User: The target is thioredoxin from Mammaliicoccus, and the binder is a nanobody.

Target sequence: MKIIDSFDKLNEKIDAHAFTLIYVSSENCSVCKADHPIVQKMTEDYQIPAYEIVADQVPEAVGQLNLFTSPVVLLYYNQKEVHRQARIIDFDELQYRIEQITNL

Starting nanobody: QWQLVESGGGLVQAGGSLRLSCTASGFKSAIYYMGWYRQTAGNEREWVALITSRGTKLYADSVKGRFTISRDNAKNTVYLQMNSLKPEDTAVYYCTAVGWDDDSGEPVIYWGQGTPVTVSS

Predicted starting complex, target first:
């Protein structure tokens, strides 16, 4: 996943796609590191544009999107947040929600 | 005191098969998913496969179609069936679990001690 380093760039990516996944990590988060390849594989399988924010590096995103824990997975559809999970990522629910949106 | 105990590693010829197993015990809180990583000398650990509590399976591209992850919930055991093995599959294989840690109030990843797999050409 490409790392996004500003809130403005994040919004540009969300605006550029009908369906986007945002992965929010933080420095020194071992579960974030473990979850990262799994989230990436899921987005590749469903061909979803995916981007990473390191919360410590993008405080405006933290404040604007309420990203005070990690990891966080956000799904945006037509520029609106339609799904969020935080701390524990339920990959069954994530897969189900992605399939529901893509009609797979 | 929790444990993740791997077994099944060893030496096998290219094209051969191995079955790894990992038994989880002593966890006080929920385990949300289990999986396998591997590590070759001089490299970071690489994710291999995951199985969720509901049985959803995900695989890294490098092993898809050759490896199969499965779970026996009655035995709290996860298996990795490795077929059509290649020399590049040579690594130490680690069982992992992600679960809730009551003491820290946070999710954590737990690691086994690893089981070596060597695939000879």
């Amino acid at each position: 996943m490409k790392i996004i380093d500003s809130f403005d760039k994040l919004n540009e990516k969300i605006d550029a796609h009908a369906f986007t996944l945002i992965y929010v990590s933080s420095e020194n988060c071992s579960v974030c590191k473990a979850d990262h390849p799994i989230v990436q594989k899921m987005t590749e399988d469903y061909q979803i544009p995916a981007y990473e924010i390191v919360a410590d590096q993008v405080p405006e995103a933290v404040g604007q999107l309420n990203l005070f824990t990690s990891p966080v997975v956000l799904l945006y559809y037509n520029q609106k947040e339609v799904h969020r999970q935080a701390r524990i990522i339920d990959f069954d629910e994530l897969q189900y929600r992605i399939e529901q949106i893509t009609n797979l | 005191q929790w444990q993740l105990v791997e077994s099944g590693g060893g030496l096998v010829q290219a094209g051969g098969s191995l079955r790894l197993s990992c038994t989880a015990s002593g966890f006080k809180s929920a385990i949300y998913y289990m999986g396998w990583y591997r590590q070759t000398a001089g490299n970071e650990r690489e994710w291999v496969a995951l199985i969720t509590s509901r049985g959803t399976k995900l695989y890294a591209d490098s092993v898809k179609g050759r490896f199969t992850i499965s779970r026996d919930n009655a035995k709290n055991t996860v298996y990795l069936q490795m077929n059509s093995l290649k020399p590049e599959d040579t690594a130490v294989y680690y069982c992992t679990a992600v679960g809730w840690d009551d003491d820290s109030g946070e999710p954590v990843i737990y690691w086994g001690q690893g089981t070596p797999v060597t695939v000879s050409s």

Where do they meet?

Model: The site spans the target's helical residues around D35, I38, K41, F91 and D92, plus a loop carrying R87 and I88. All structures and binding outcomes here are computed predictions, not measurements. Numbering runs sequentially along each chain, without an antibody scheme. Each mutant is compared with the parent, the best nanobody so far.

User: What does S53->R/V98->R/I109->V do?

Model: In CDR2, S53 grazes target D92. In CDR3, V98 has no stable contact and I109 rests on target S30 and A34. The mutant is favored by the calculation and becomes the parent. R98 forms a salt bridge with target D35, V109 shifts to target V31, and R53 stays marginal. The new charge pair plausibly helps, though no substitution is isolated.

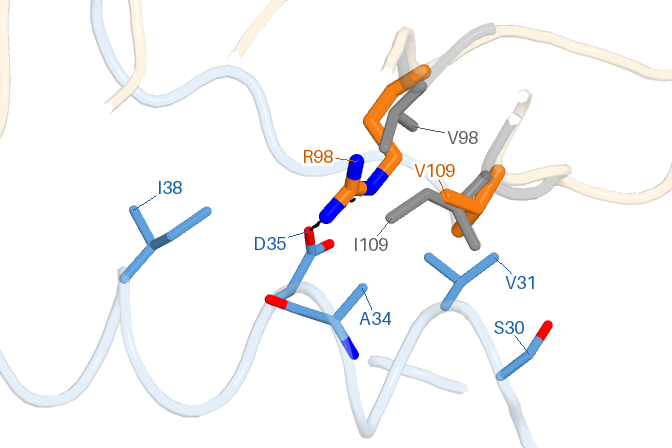
I109->V and V98->R near target V31, A34 and D35, with old side chains gray, new ones orange and target residues blue. The close-ups each come from a single predicted structure, whose polar contacts are dashed; the text counts only contacts that most of the models share.

User: And P107->F?

Model: This CDR3 proline lies against target R87 and I88. The substitution is expected to reduce affinity, so the parent stays. F107 touches only I88, and binder W100 loses its own I88 contact, suggesting that the larger ring disturbs a close fit.

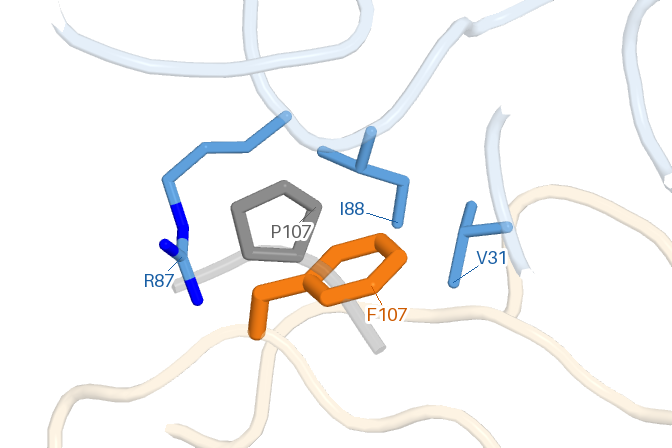
P107->F near target V31, R87 and I88, with the old binder overlaid on the new pose.

User: How about Y32->A/L50->V/R54->E?

Model: Y32 in CDR1 touches target I88. In CDR2, L50 covers target I38 and F91, while R54 rests on target D92 and hydrogen-bonds to it through the backbone. Predicted affinity is about unchanged, and the parent is kept. A32 loses contact and V50 reaches only I38. E54 keeps the backbone bond but puts negative charge beside D92, which gains a salt bridge to binder R53 and loses a hydrogen bond to binder T56. These effects may offset one another.

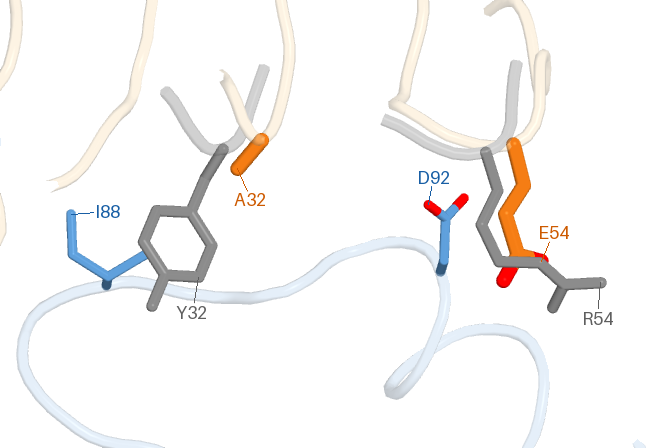
R54->E and Y32->A with target I88 and D92.

User: What happens with Y33->P/R98->T/V108->A?

Model: Y33 in CDR1 hydrogen-bonds to target D35 and touches target F91. R98 pairs with D35 too, and V108 in CDR3 brushes target V31. This mutant is expected to be a weaker binder and is dropped. P33 makes no lasting contact, T98 meets target V31 and I88, and A108 remains peripheral. Removing both partners of D35 is a likely cost.

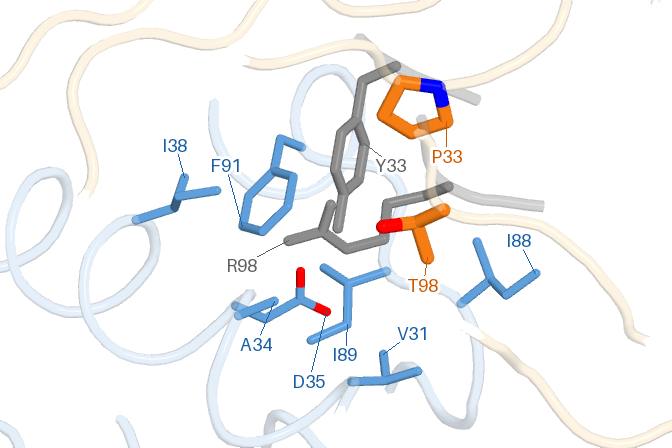
R98->T and Y33->P near target V31, D35, I88 and F91.

User: What about P107->L?

Model: The proline again starts against target R87 and I88. Leucine is predicted to destabilize the complex, so proline stays. L107 reaches target V31 and I88 but, like phenylalanine, gives up R87. That contact, or proline's restraint on the loop, may matter.

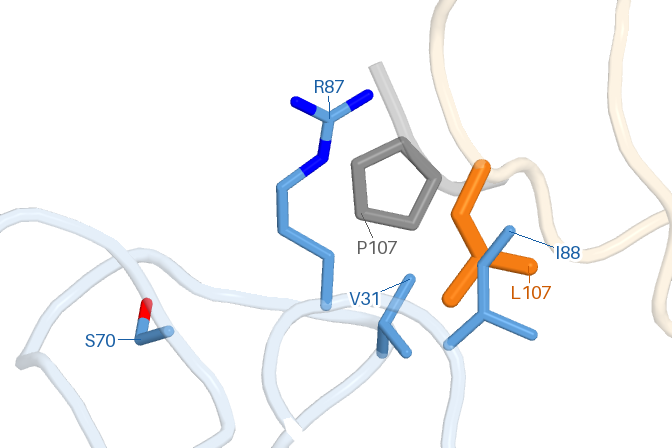
P107->L among target V31, S70, R87 and I88.

User: And Y33->V alone?

Model: The tyrosine bonds to target D35 and leans on target F91. The calculation has no real preference, and the parent stands. V33 has no persistent contact, so the tyrosine seems dispensable, perhaps because binder R98 still pairs with D35.

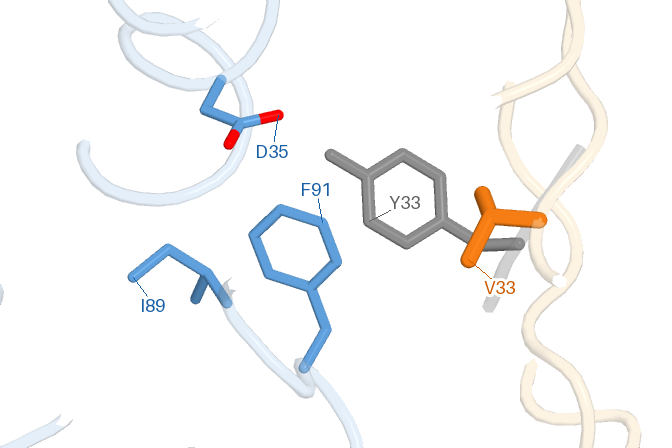
Y33->V beside target D35, I89 and F91.

User: How does Y33->H/T52->Y/R54->F fare?

Model: Y33 contacts target D35 and F91, while T52 and R54 in CDR2 both touch and hydrogen-bond to target D92. The mutant is strongly disfavored by the calculation and is discarded. It cannot be placed reliably on the target, so contacts offer no explanation. Crowding by aromatic rings near D92 is one guess.

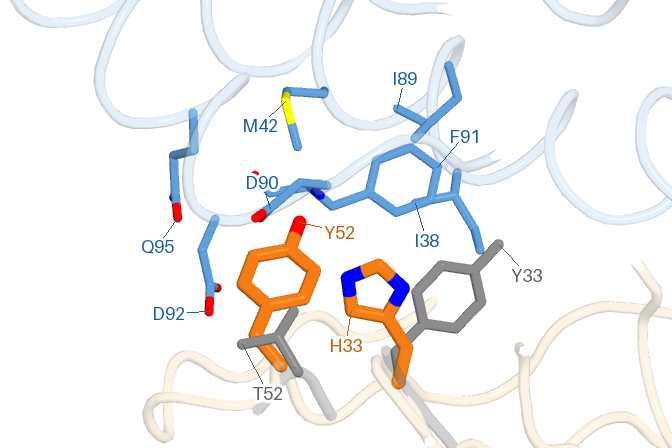
T52->Y and Y33->H near target I38, F91 and D92.

User: What of K28->T/A30->P/Y33->P?

Model: All lie in CDR1, and of the three only Y33 engages the target, at D35 and F91. The combination is expected to enhance affinity and becomes the parent. P33 touches F91, while T28 and P30 make no regular contact. Binder framework residue E44 gains a salt bridge to target K33, and binder Y32 leaves target I88. The prolines may set a useful loop shape, though the credit cannot be divided. Unlike the earlier P33 mutant, this one retains R98.

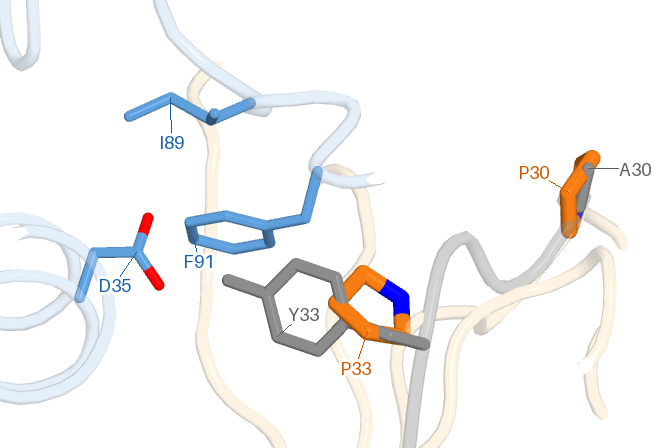
Y33->P and A30->P with target D35, I89 and F91.

User: What does S29->T/R98->T/G99->A give?

Model: S29 in CDR1 has no settled contact, R98 pairs with target D35, and neighboring G99 skims target I88. The mutant is expected to be a much weaker binder, so the parent remains. T98 touches I88 instead of D35, while T29 and A99 add nothing. Binder P33 leaves target F91, and R54 loses its backbone bond to target D92. Losing the D35 pairing probably outweighs the gains, which include a salt bridge from binder E106 to target R87.

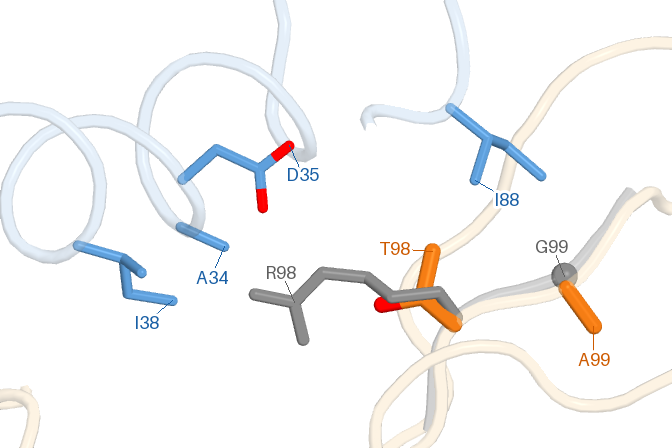
R98->T and G99->A near target A34, D35, I38 and I88.

User: And Y59->Q?

Model: This CDR2 tyrosine only just reaches target K41. Expected affinity is essentially the same, and the substitution is not kept. Q59 is equally marginal, which may explain the tolerance. Binder E106 pairs with target R87 without evident benefit.

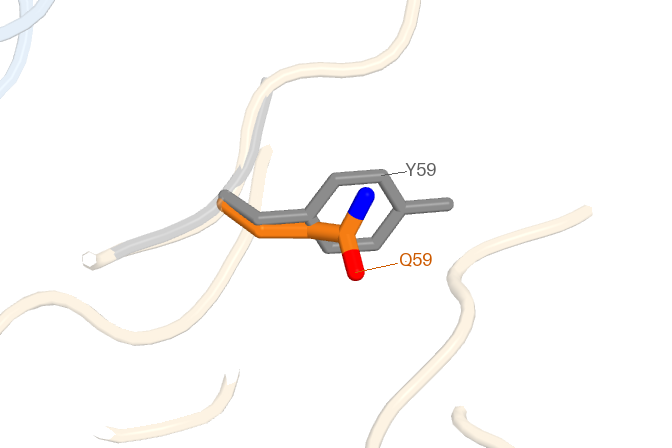
Y59->Q, with no target residue close enough to be drawn.

User: How about R98->T/G99->A/S104->L?

Model: Within CDR3, R98 bridges to target D35, G99 grazes target I88, and S104 has no regular partner. These substitutions are predicted to destabilize the complex greatly and are dropped. Neither T98 nor L104 holds a contact, and the P33 contact with target F91 and the R54 backbone bond to target D92 vanish again. The repetition points to R98->T/G99->A, without separating the two.

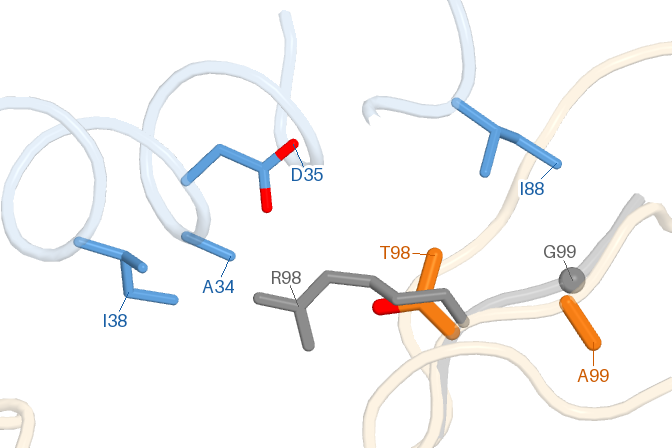
R98->T and G99->A with target A34, D35, I38 and I88.

User: What happens with L50->Y/R54->V/W100->Y?

Model: L50 sits on target I38 and F91, R54 on target D92, and W100 in CDR3 on target R87 and I88. The mutant is neither favored nor disfavored by the calculation, so the parent stays. Each new residue keeps those partners, and V54 retains the backbone bond, which needs no particular side chain. Binder E106 gains target R87 while P33 loses target F91, possibly an even trade.

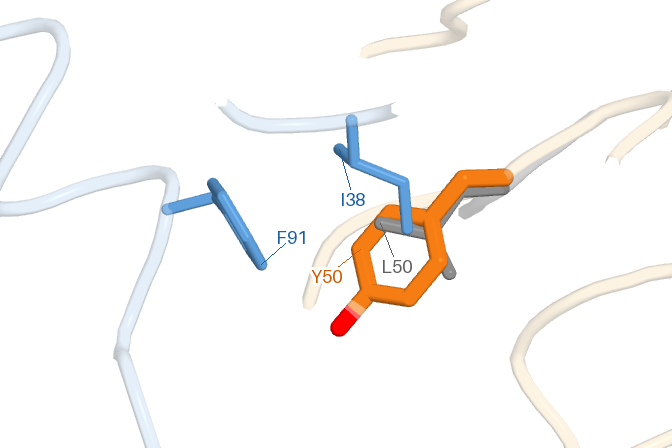
L50->Y beside target I38 and F91.

User: And T56->Y/Y59->D/P107->W?

Model: T56 in CDR2 hydrogen-bonds to target D92, Y59 brushes target K41, and P107 in this parent touches target V31, R87 and I88. The set is expected to reduce affinity and is not adopted. Y56 trades its bond for packing against target M42 and Q95, and D59 stays marginal. W107 loses R87, and binder W100 loses I88. This echoes P107->F, though the lost hydrogen bond may also contribute.

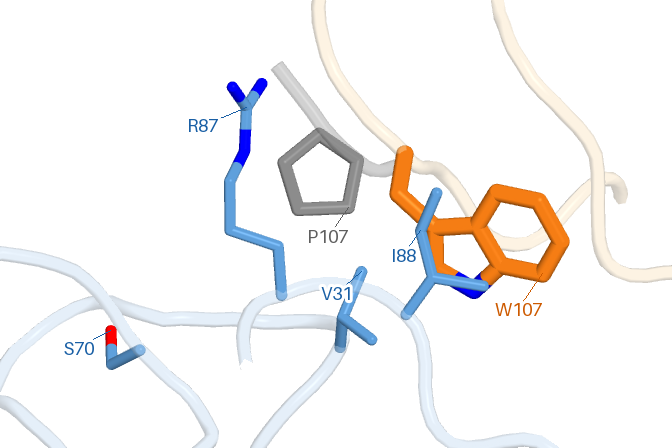
P107->W among target V31, S70, R87 and I88.

User: What about W100->Y alone?

Model: The tryptophan lies against target R87 and I88. This mutant is expected to be a stronger binder and becomes the parent. Y100 has the same partners, so the contacts do not explain the gain. The smaller ring may fit more comfortably, an advantage that L50->Y/R54->V perhaps cancels in the earlier combination.

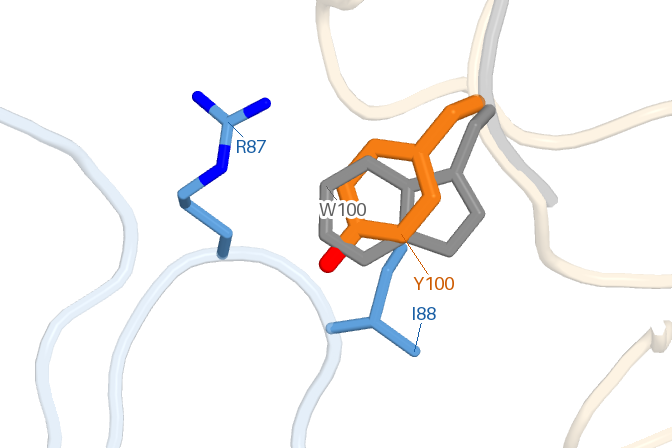
W100->Y beside target R87 and I88.

User: How does T52->R/Y100->H/V109->F fare?

Model: T52 bonds to target D92, Y100 covers target R87 and I88, and V109 touches target V31. The calculation disfavors this mutant heavily, and the parent is retained. No dependable bound arrangement emerges, leaving the cause uncertain. Both mutants that enlarge T52 behave this way, hinting at limited room, but each carries other substitutions.

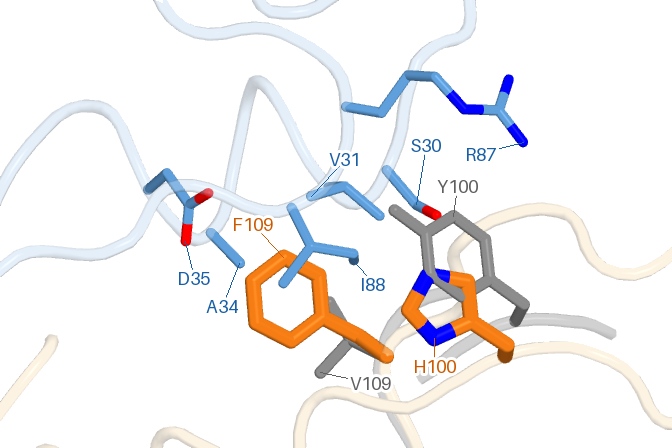
V109->F and Y100->H near target V31, R87 and I88, with the mutant overlaid on the parent's pose.

User: What does P33->R/R98->V/Y100->W do?

Model: P33 touches target F91, R98 pairs with target D35 and also rests on target I88, and Y100 meets target R87 and I88. The mutant is predicted to destabilize the complex and is set aside. R33 takes over the D35 salt bridge, hydrogen-bonds to the backbone of target I89 and keeps F91. V98 touches I88, and W100 keeps both partners. The relocated arginine may partly compensate, but undoing the favored tyrosine prevents a clean comparison of the two arginine positions.

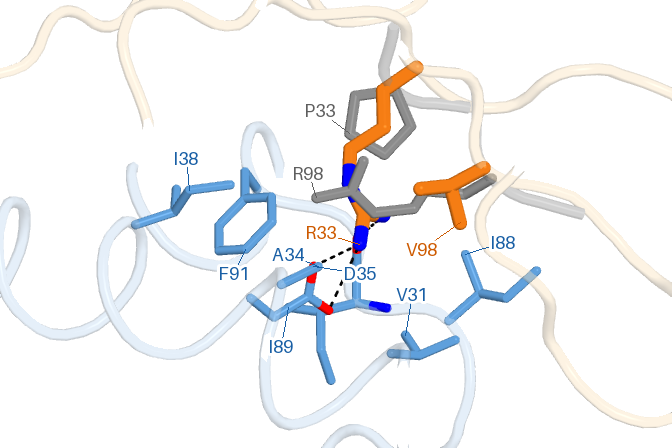
P33->R and R98->V near target D35, I88, I89 and F91.

User: Which design is best overall?

Model: The one carrying K28->T/A30->P/Y33->P/S53->R/V98->R/W100->Y/I109->V. It is expected to be a much stronger binder than the starting nanobody, and its interface is modelled with confidence.

Its sequence: QWQLVESGGGLVQAGGSLRLSCTASGFTSPIYPMGWYRQTAGNEREWVALITRRGTKLYADSVKGRFTISRDNAKNTVYLQMNSLKPEDTAVYYCTARGYDDDSGEPVVYWGQGTPVTVSS

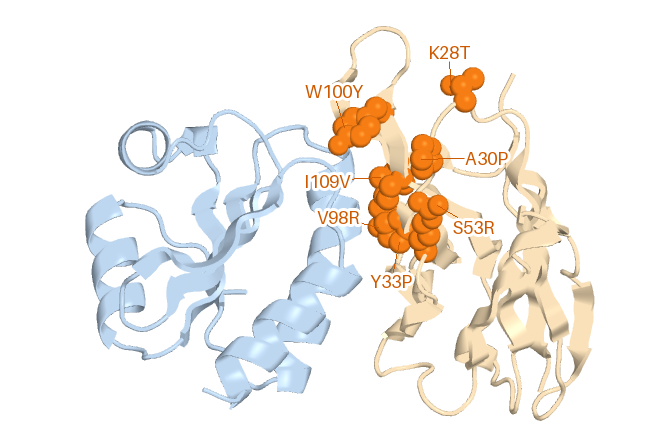
The whole final complex, with the target pale blue, the binder pale orange and side chains that differ from the start as orange spheres.

User: What does this target want from a binder?

Model: The predictions favor a positive partner for target D35, supplied by R98, and compact packing on target R87 and I88, with proline at binder position 107 and tyrosine over tryptophan at 100. Small hydroxyl side chains at 52 and 56 appear to suit target D92. Hydrophobic W47 and L50 cover target I38, L50 and P33 meet target F91, and V109 meets target V31. In the framework, Y37 bonds to the backbone of target A34, while E44 and D61 pair with target K33 and K41, though no mutant tests these.

Binder positions 32, 33, 50, 54 and 59 seem to tolerate some variation. The predictions argue against large side chains at 107 and, less certainly because the substitutions come in groups, against bulky residues at 52 or leaving target D35 without a partner.